# Antibody Fv mutations against a MerR family transcriptional regulator

The target is a MerR family transcriptional regulator from Bacteroidota, possibly a single domain of it: METDQLIAADKFCTYYNVEYTFVESLEEIGLLETIFVKETQFIHIPELHKIERMLRLHDDLAINAEGIGAVHTLLDQMELMKLEIINLKNKLRFYEERH

The starting Fv, with its heavy and light chains each numbered sequentially: VH: QVQLVQSGAEVKKPGSSVKVSCKASGGRIRGLFISWVRQAPGQGLEWMGWIFPLLGKTNYAQKFQGRVIITADESSNTAYMELNSLKSEDTAVYYCAKRYSEPIGEGVYKIGHPLDIWGQGTMVTVSS VL: DIVLTQTPLSLPVSLGDQASISCRSSQSLLYSIGLNNVHWYLQKPGQSPKLLIYKNSDRFSGVPDRFSGSGSGTDFTLKISRVEAEDLGVYFCSQNGRSRRTTFGAGTKLELK

Predicted complex (target, then binder):
């Protein structure tokens, strides 16, 4: 899990074309954490799939770390709403099956 | 365990500069996040900035931007905070402190945000 | 910068009392993945601050379980279930999650009545 989802900090910055200060901003808002193996810095992003497109397009979107954080929060809220809809549909089916 | 020992008290005149040292032991300063925090007499804590020598990075509080310089010398295992253009309101105890390094495996660690080890403080008095 | 407002500024107690200290943030500290970056320190007279609680609710090593932290977003609380003499001093909250800069509350002095 952790080793498969770790990316070296310099590789991350090159891949997403971001300054290291952007990494620091993402860490400060809790979207990533840094892990050190000896003196090599690695980055772990638990929910990379939710923010990856914004990382790829951050210049085109003019989006900062705080903006990515806000969108990530909204996506979390949408997922909770989807789960609640599923839950309510299941309760309705149970109620209807009682007669 | 890491320990931080600071240089002795200083008396300075307005307009001058002060450079406080913070020597680490029990660990190499290269891998430590070192923050500087000051406390005016009878007042609260005020963050000034940090240095992370491994990456050669610094971050300064907006209030001190342009007046503070934080450096590290890995050969002496010592961090320094220099505050320029001193005023009487800069009279305070100056602390260095490190961020908590959470071990999560053999040789693997995560750097947290709280300050777990503090130096003893350095009184800097600015008077005419 | 994010401002942390502590209340009360002075909290007189008797030994054995429950004590509660509030820290209010000028901006929400709740972003995406559970950002509870309020930390609590105790500074005893003539000493450097010592870390008590980090990430709002995690007790630092060696901190007694009579200390507990709670809250999220803008409102955070440190509680001491039964105050002992060694708990007297000034308590500070701090944050450094949203602005890349650390800020501290003004402090709360826990003192005997």
């Amino acid at each position: 899990m952790e080793t498969d989802q770790l990316i070296a900090a310099d590789k991350f910055c090159t891949y997403y074309n971001v300054e290291y200060t952007f990494v620091e901003s993402l860490e400060e808002i809790g979207l990533l954490e840094t892990i050190f193996v000896k003196e090599t810095q690695f980055i772990h992003i638990p929910e990379l799939h939710k923010i990856e497109r914004m990382l790829r397009l951050h210049d085109d979107l003019a989006i900062n770390a705080e903006g990515i954080g806000a969108v990530h929060t909204l996506l979390d809220q949408m997922e909770l709403m989807k789960l609640e809809i599923i839950n309510l549909k299941n309760k309705l089916r149970f109620y209807e099956e009682r007669h | 365990q890491v320990q931080l020992v600071q240089s002795g008290a200083e008396v300075k005149k307005p307009g001058s500069s002060v450079k406080v040292s913070c020597k680490a032991s029990g660990g190499r300063i290269r891998g430590l996040f070192i923050s500087w925090v000051r406390q005016a007499p009878g007042q609260g804590l005020e963050w000034m900035g940090w240095i992370f020598p491994l990456l050669g990075k610094t971050n300064y509080a907006q209030k001190f931007q342009g007046r503070v310089i934080i450096t590290a010398d890995e050969s002496s295992n010592t961090a320094y905070m220099e505050l320029n253009s001193l005023k009487s309101e800069d009279t305070a105890v100056y602390y260095c402190a490190k961020r908590y390094s959470e071990p999560i495996g053999e040789g693997v660690y995560k750097i947290g945000h709280p300050l777990d080890i503090w130096g003893q403080g350095t009184m800097v008095t600015v008077s005419s | 910068d994010i401002v942390l407002t502590q209340t009360p500024l002075s909290l007189p107690v008797s030994l054995g009392d429950q004590a509660s200290i509030s820290c209010r943030s000028s901006q929400s500290l709740l972003y995406s993945i559970g950002l509870n970056n309020v930390h609590w320190y105790l500074q005893k007279p003539g000493q450097s601050p010592k870390l008590l609680i980090y990430k709002n609710s995690d007790r630092f090593s060696g901190v007694p379980d009579r200390f507990s932290g709670s809250g999220s977003g803008t409102d955070f609380t440190l509680k001491i279930s039964r105050v002992e003499a060694e708990d007297l001093g000034v308590y500070f909250c701090s944050q450094n999650g949203r602005s890349r800069r650390t800020t501290f509350g003004a402090g709360t002095k826990l003192e005997l009545k």

All structures and binding outcomes here are computational predictions, and none has been measured.

## Heavy L55R, heavy K57R and light S99I

What would you expect if heavy L55R, heavy K57R and light S99I were applied to the starting design?

Result: Expect stronger binding, probably. This candidate becomes the parent, the design on which further mutations are made.

The starting design has no reliable pose, but the candidate settles into one. In CDR-H2, heavy R55 forms a salt bridge with target D10, packs against Y20 and hydrogen-bonds to Q41. Heavy R57 pairs with target E24 and lies against Y20 and T21. In CDR-L3, light I99 rests on target E28 and hydrogen-bonds to it through the backbone. Long, positive arginines plausibly suit this acidic surface, though the three mutations share the credit.

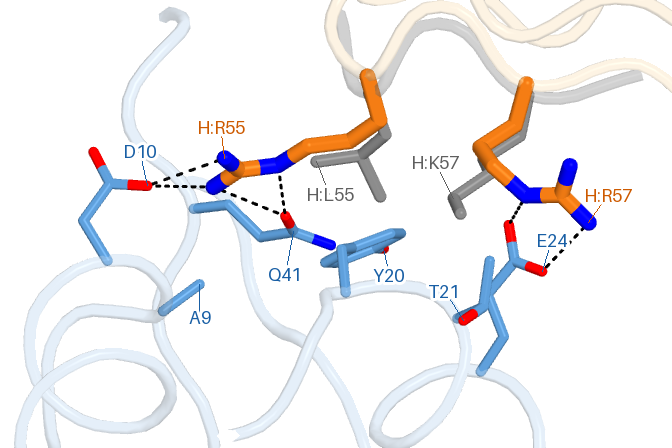
Heavy L55R and K57R near target D10, Y20, E24 and Q41, with old side chains gray, new ones orange and target residues blue. Only one of the repeated predictions is pictured each time, with dashes for its possible hydrogen bonds; the discussion ignores those that don't recur across predictions.

## Heavy R30G and heavy R57W

Is the candidate with heavy R30G and R57W better, worse or tied?

Result: Much worse in the prediction, so the parent stays.

No dependable pose emerges. Heavy R30, in CDR-H1, only grazes target E39 in the parent, whereas R57 makes a salt bridge with E24. Tryptophan is bulky and uncharged, which makes R57W the likelier cause.

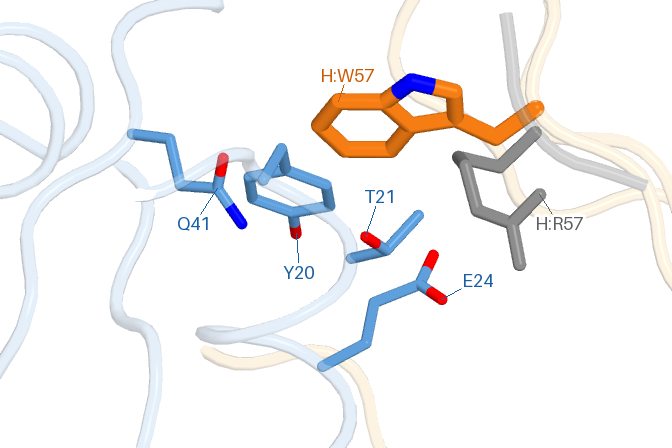
Heavy R57W laid onto the parent's pose, near target Y20, T21 and E24.

## Heavy R55K and heavy R57Y

Would heavy R55K and R57Y likely compromise the hold on the target?

Result: Yes, the predicted hold is far weaker, and neither mutation is kept.

The model cannot place this candidate with confidence. Tyrosine at heavy 57 has no charge to offer target E24. Lysine at heavy 55 stays positive but lacks arginine's flat guanidinium group, which may help it engage target D10, Y20 and Q41 together. Either change could be responsible.

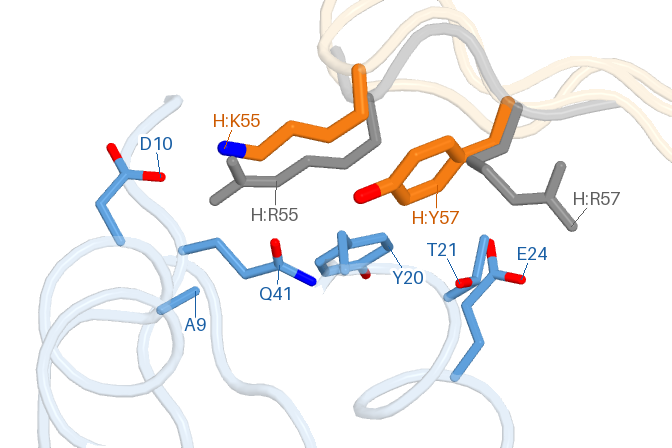
Heavy R55K and R57Y laid onto the parent's pose, near target D10, Y20, E24 and Q41.

## Heavy G107L and heavy K110H

True or false: with heavy G107L and K110H, predicted binding falls below the parent's.

Result: True, and by a wide margin. The parent stands.

Both positions lie in CDR-H3. In the parent, heavy G107 brushes target F36, V37 and K38, and heavy K110 forms a salt bridge with target E33. The candidate has no convincing pose. Leucine may crowd the target strand, while the shorter, mostly neutral histidine is a poor partner for glutamate.

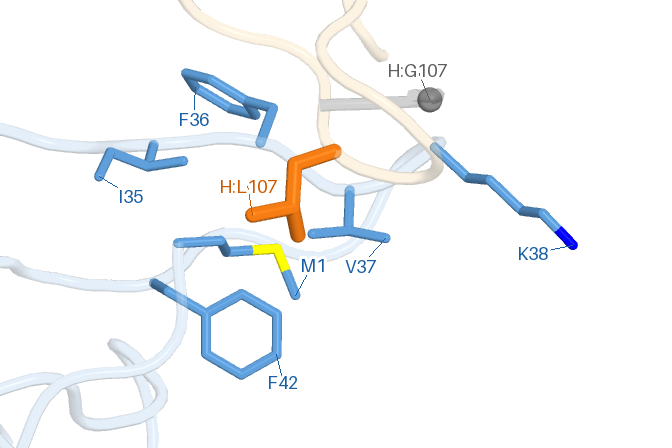
Heavy G107L laid onto the parent's pose, beside target F36, V37 and K38.

## Light S32L and light N37Y

Do light S32L and N37Y improve on the parent?

Result: Yes, a predicted improvement, and both are carried forward.

Neither CDR-L1 position contacts the target consistently in the parent. Light L32 now packs against target I29, a natural hydrophobic pairing, while light Y37 still makes no lasting contact. Nearby, light Y31 gains packing on target I29 as light I33 loses it, and light L30 reaches target T73. The leucine is the more visible contributor, but the tyrosine could help shape the loop.

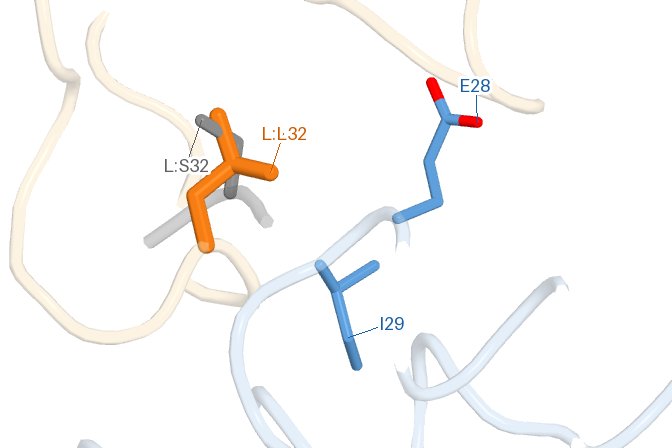
Light S32L near target E28 and I29, with the old binder laid onto the new pose.

## Heavy G107N and light I33N

What would you expect from heavy G107N together with light I33N?

Result: Expect weaker binding, likely. The parent is retained.

Heavy 107 makes a main-chain hydrogen bond with target K38 as either glycine or asparagine. Light I33 bonds to the backbone of target I29 and nestles against G30, L31, G69 and H72, all of which N33 gives up. Light L30 also leaves target A70 and T73. A polar side chain probably fits this largely nonpolar patch poorly.

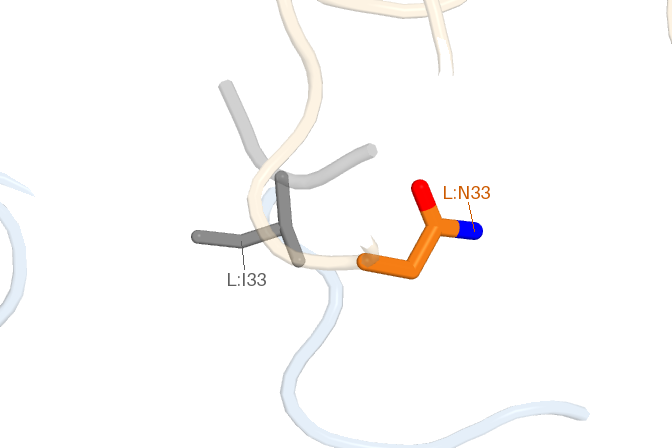
Light I33N, with the old binder laid onto the new pose and no target residue near enough to draw.

## Light Y31G and light R101D

Better, worse or tie: where do light Y31G and R101D land?

Result: Worse, by prediction, so both are dropped.

The ring of light Y31 covers target I29, E66, G69 and A70. Glycine loses that packing, and light L30 loosens too, despite small gains elsewhere. Light 101, in CDR-L3, has no stable contact before or after, although adding negative charge near an acidic target may also cost something.

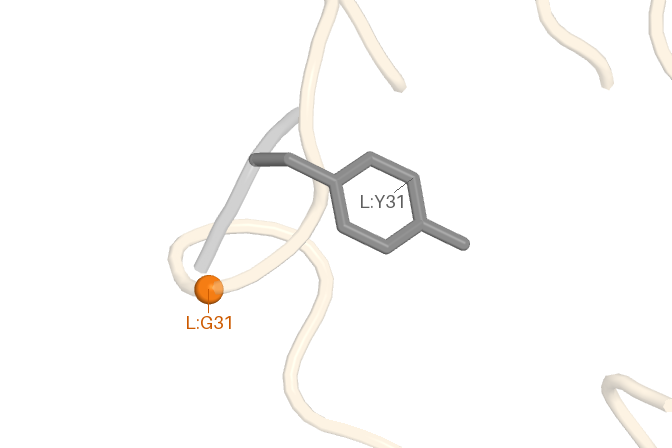
Light Y31G, with the old binder laid onto the new pose and no target residue within drawing range.

## Light Y31A, light G97Q and light R98K

Would light Y31A, G97Q and R98K be expected to loosen the binder's grip?

Result: Yes, they likely compromise it, and the parent stays.

Alanine, like glycine, loses the contacts of light Y31, and light L30 comes away from target A70 and T73. In CDR-L3, light 97 only skims target E28 either way, while light K98 gains a backbone hydrogen bond to target E28 and packing on E66. The missing aromatic ring may outweigh those gains.

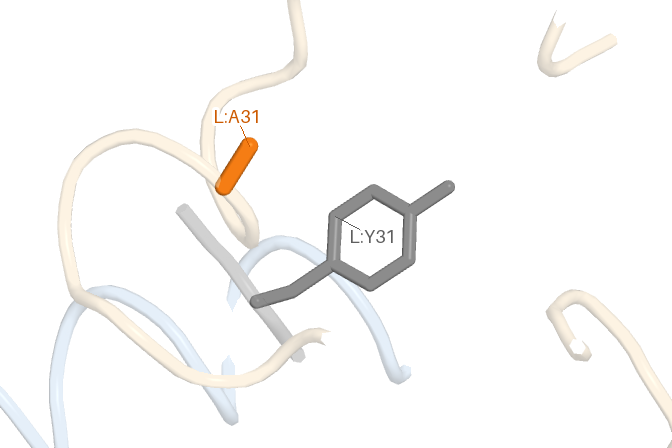
Light Y31A, with the old binder laid onto the new pose and no target residue close enough to show.

## Heavy G31S and heavy H113R

True or false: heavy G31S and H113R leave predicted binding weaker than the parent's.

Result: False; the candidate is predicted to bind better and becomes the parent.

In CDR-H1, heavy S31 packs against target F36, which glycine scarcely reaches. In CDR-H3, heavy R113 turns histidine's glancing contact into hydrogen bonds with the backbone of target E27 and E28. Arginine's reach and charge plausibly suit this acidic stretch of helix. The pair succeeds even though light L30 loses its contacts with target A70 and T73.

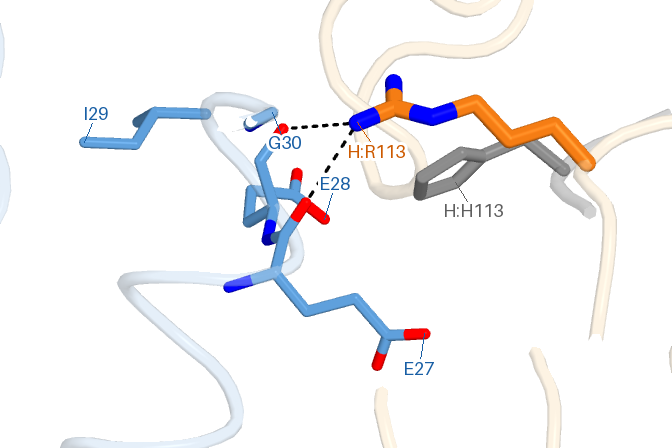
Heavy H113R beside target E27, E28, I29 and G30.

## Heavy R55Y and heavy I111M

Is the candidate with heavy R55Y and I111M an improvement?

Result: No, it is a large predicted step backward and is set aside.

Heavy Y55 packs on target Y20 and Q41 but loses the D10 salt bridge and the Q41 hydrogen bond. In CDR-H3, heavy M111 keeps its main-chain bond with target T34 and its packing on F36, but no longer packs on T34. Heavy S31 and F52 lose contacts too. Packing alone seems a poor substitute for arginine's polar interactions.

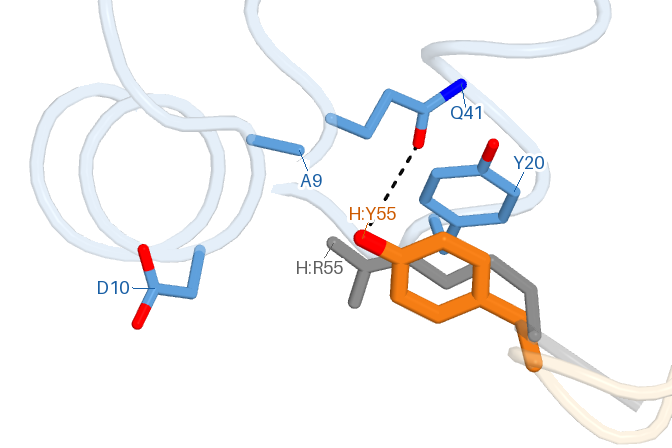
Heavy R55Y near target D10, Y20 and Q41.

## Heavy F52P, heavy N59D and light I99T

What would you expect from heavy F52P, heavy N59D and light I99T?

Result: Expect much weaker binding. The parent is unchanged.

The pose shifts, and all three positions disengage. Heavy F52 gives up packing on target F36 and Q41, heavy N59 its faint contact with E24, and light I99 its backbone bond to E28. Heavy R55 also loses target D10 and Y20. Proline may distort CDR-H2, and aspartate may repel target E24. New packing by heavy F33 does not appear to compensate.

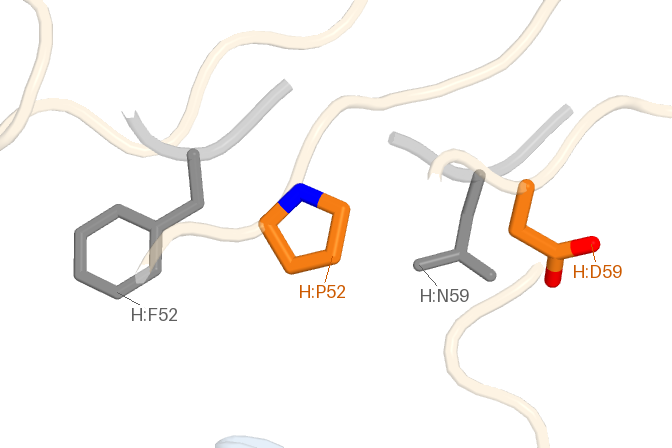
Heavy F52P and N59D, with the old binder laid onto the new pose and no target residue near enough to draw.

## Heavy R55Y and light R101T

Would you tag heavy R55Y with light R101T as better, worse or a tie?

Result: Far worse in the model, so neither is adopted.

Heavy Y55 hydrogen-bonds to the backbone of target Q41 but misses D10 and Y20. Heavy S31 and L54 leave target F36, although heavy R30 gains a salt bridge with E39. Light 101 stays out of steady contact. A second large drop with R55Y, now with a different companion, points toward the lost heavy-chain arginine.

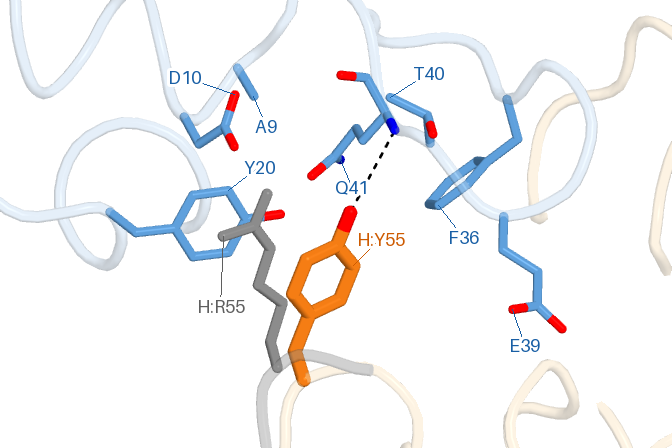
Heavy R55Y among target D10, Y20, F36, E39 and Q41.

## Heavy F52L and heavy K110N

Are heavy F52L and K110N likely to weaken the hold on the target?

Result: Yes, the predicted loss is severe. The parent remains.

No trustworthy pose is found. Leucine offers less surface than heavy F52 for covering target F36 and Q41. Asparagine has neither the charge that heavy K110 presents to target E33 nor the long carbon chain it lays against I35. Their separate effects are unknown.

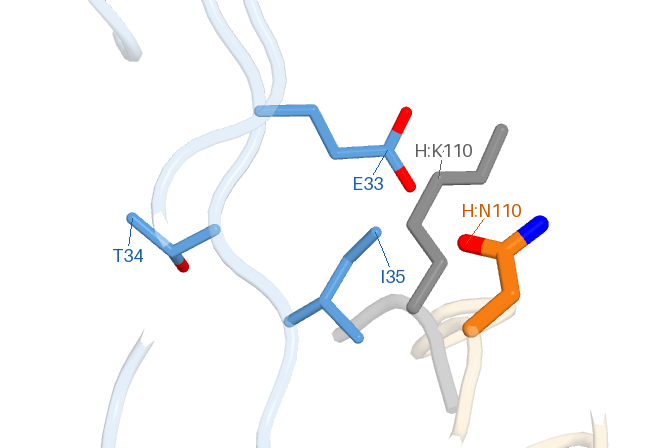
Heavy K110N beside target E33, T34 and I35.

## Heavy R55S and heavy R113K

True or false: with heavy R55S and R113K, modelled binding no longer matches the parent's.

Result: True, it is predicted to bind far less well, and the parent is kept.

The candidate has no well-defined pose. Serine at heavy 55 is neutral and probably too short to span target D10, Y20 and Q41. Lysine at heavy 113 keeps the charge but has fewer hydrogen-bond donors for the backbone of target E27 and E28. R55S could explain the drop alone, so R113K is hard to judge.

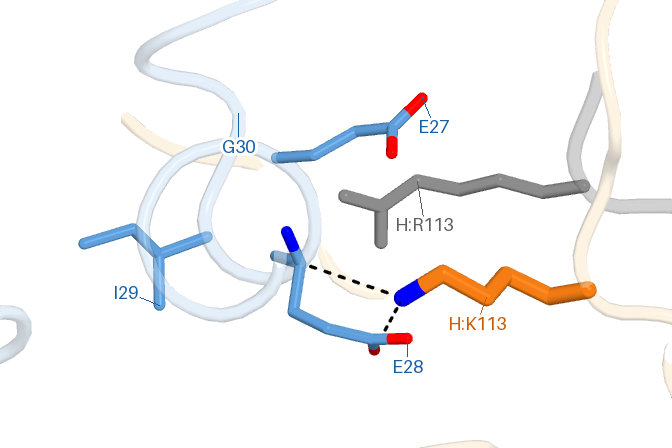
Heavy R113K next to target E27, E28, I29 and G30.

## Heavy G107N, heavy R113Y and light R100Y

Do heavy G107N, heavy R113Y and light R100Y add up to an improvement?

Result: No, the prediction is a major step backward, and none is retained.

Heavy N107 again preserves the main-chain bond with target K38. Heavy Y113 loses the bonds to target E27 and E28. In CDR-L3, light R100 holds target E28 through a salt bridge, packing and a backbone bond, whereas tyrosine hardly meets it. Heavy R99 also loses its salt bridge with target E27. Removing positive charge from this acidic patch is the likeliest explanation.

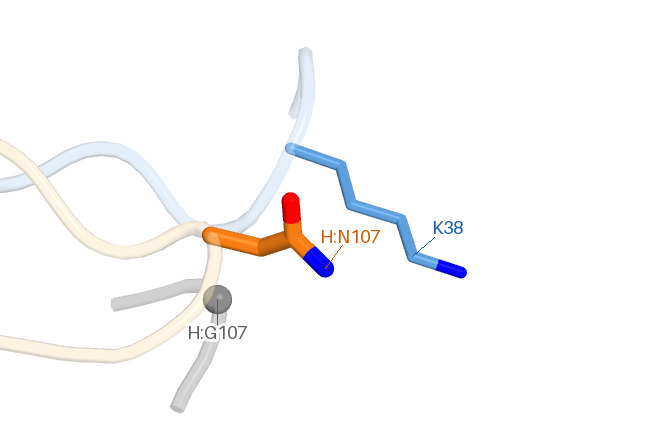
Heavy G107N beside target K38.

## Heavy S31A, heavy R55N and heavy R57H

What would you expect if heavy S31A, R55N and R57H were applied together?

Result: Expect far weaker binding, so the parent stays.

Heavy A31 still packs on target F36. Heavy N55 keeps only a slight touch on target Y20. Heavy H57 packs on and hydrogen-bonds to target E24, but loses the salt bridge and the Y20 contact. Shorter, largely neutral residues apparently cannot stand in for this pair of arginines.

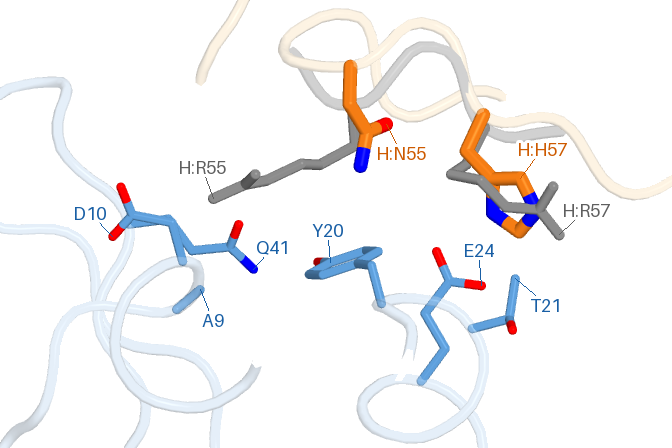
Heavy R55N and R57H near target D10, Y20, E24 and Q41.

## Heavy R28K and light L32F

Is the candidate with heavy R28K and light L32F better, worse or tied?

Result: A predicted tie, which leaves the parent in place.

In CDR-H1, heavy K28 forms a salt bridge with target E39, which arginine only brushes. Light F32 keeps packing on target I29, trades L31 for G69 and A70, and makes a backbone hydrogen bond to T73. The contacts do not explain why these additions bring no clear gain.

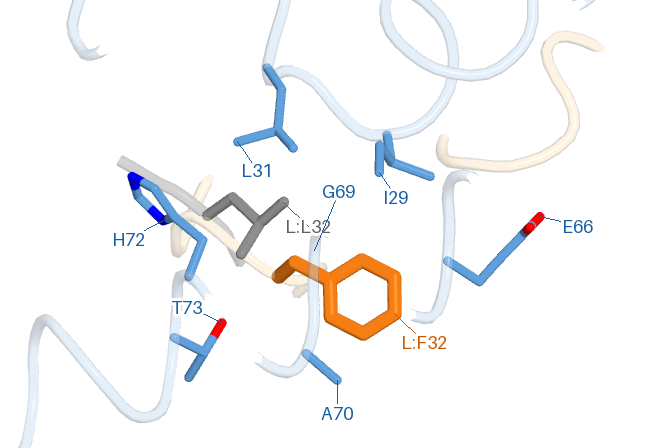
Light L32F among target I29, L31, G69, A70 and T73.

## The best design and what this target wants

The best design carries heavy G31S, L55R, K57R and H113R with light S32L, N37Y and S99I. It is predicted to bind far better than the start, with moderate confidence in the modelled interface.

Its sequence: VH: QVQLVQSGAEVKKPGSSVKVSCKASGGRIRSLFISWVRQAPGQGLEWMGWIFPLRGRTNYAQKFQGRVIITADESSNTAYMELNSLKSEDTAVYYCAKRYSEPIGEGVYKIGRPLDIWGQGTMVTVSS VL: DIVLTQTPLSLPVSLGDQASISCRSSQSLLYLIGLNYVHWYLQKPGQSPKLLIYKNSDRFSGVPDRFSGSGSGTDFTLKISRVEAEDLGVYFCSQNGRIRRTTFGAGTKLELK

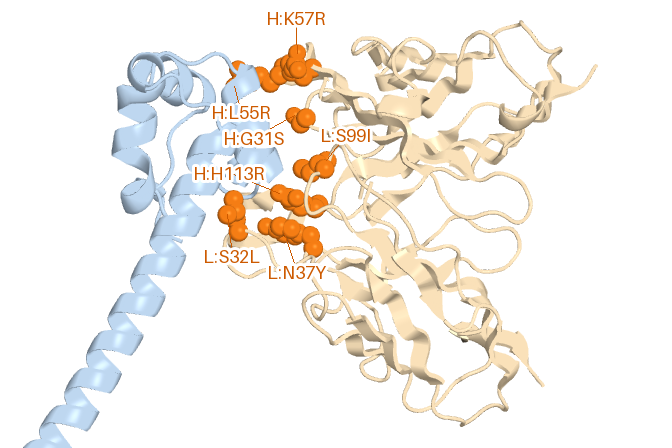
The final complex, with the target pale blue, the binder pale orange and side chains that differ from the start as orange spheres.

The predictions favor long, positive side chains facing the target's acidic residues. Heavy R55 serves target D10, Y20 and Q41, heavy R57 pairs with E24, and heavy K110 with E33. Heavy R99, heavy R113 and light R100 gather around target E27 and E28.

They also favor a CDR-H3 that runs along the target strand, with heavy G107, Y109 and I111 bonding to the backbone of target K38, F36 and T34. Hydrophobic packing completes the interface: aromatic heavy F52 joins L54 and I111 on target F36, while light L32 covers target I29, where phenylalanine also appears tolerated.

The predictions argue against replacing heavy R55, R57, K110, R113 or F52, and against shrinking light Y31 or making light I33 polar, although those two light residues are not steady contacts in the final model. Every candidate combines mutations, so these preferences are inferences, best supported at heavy 55 and 57, where several different replacements all accompany large predicted losses.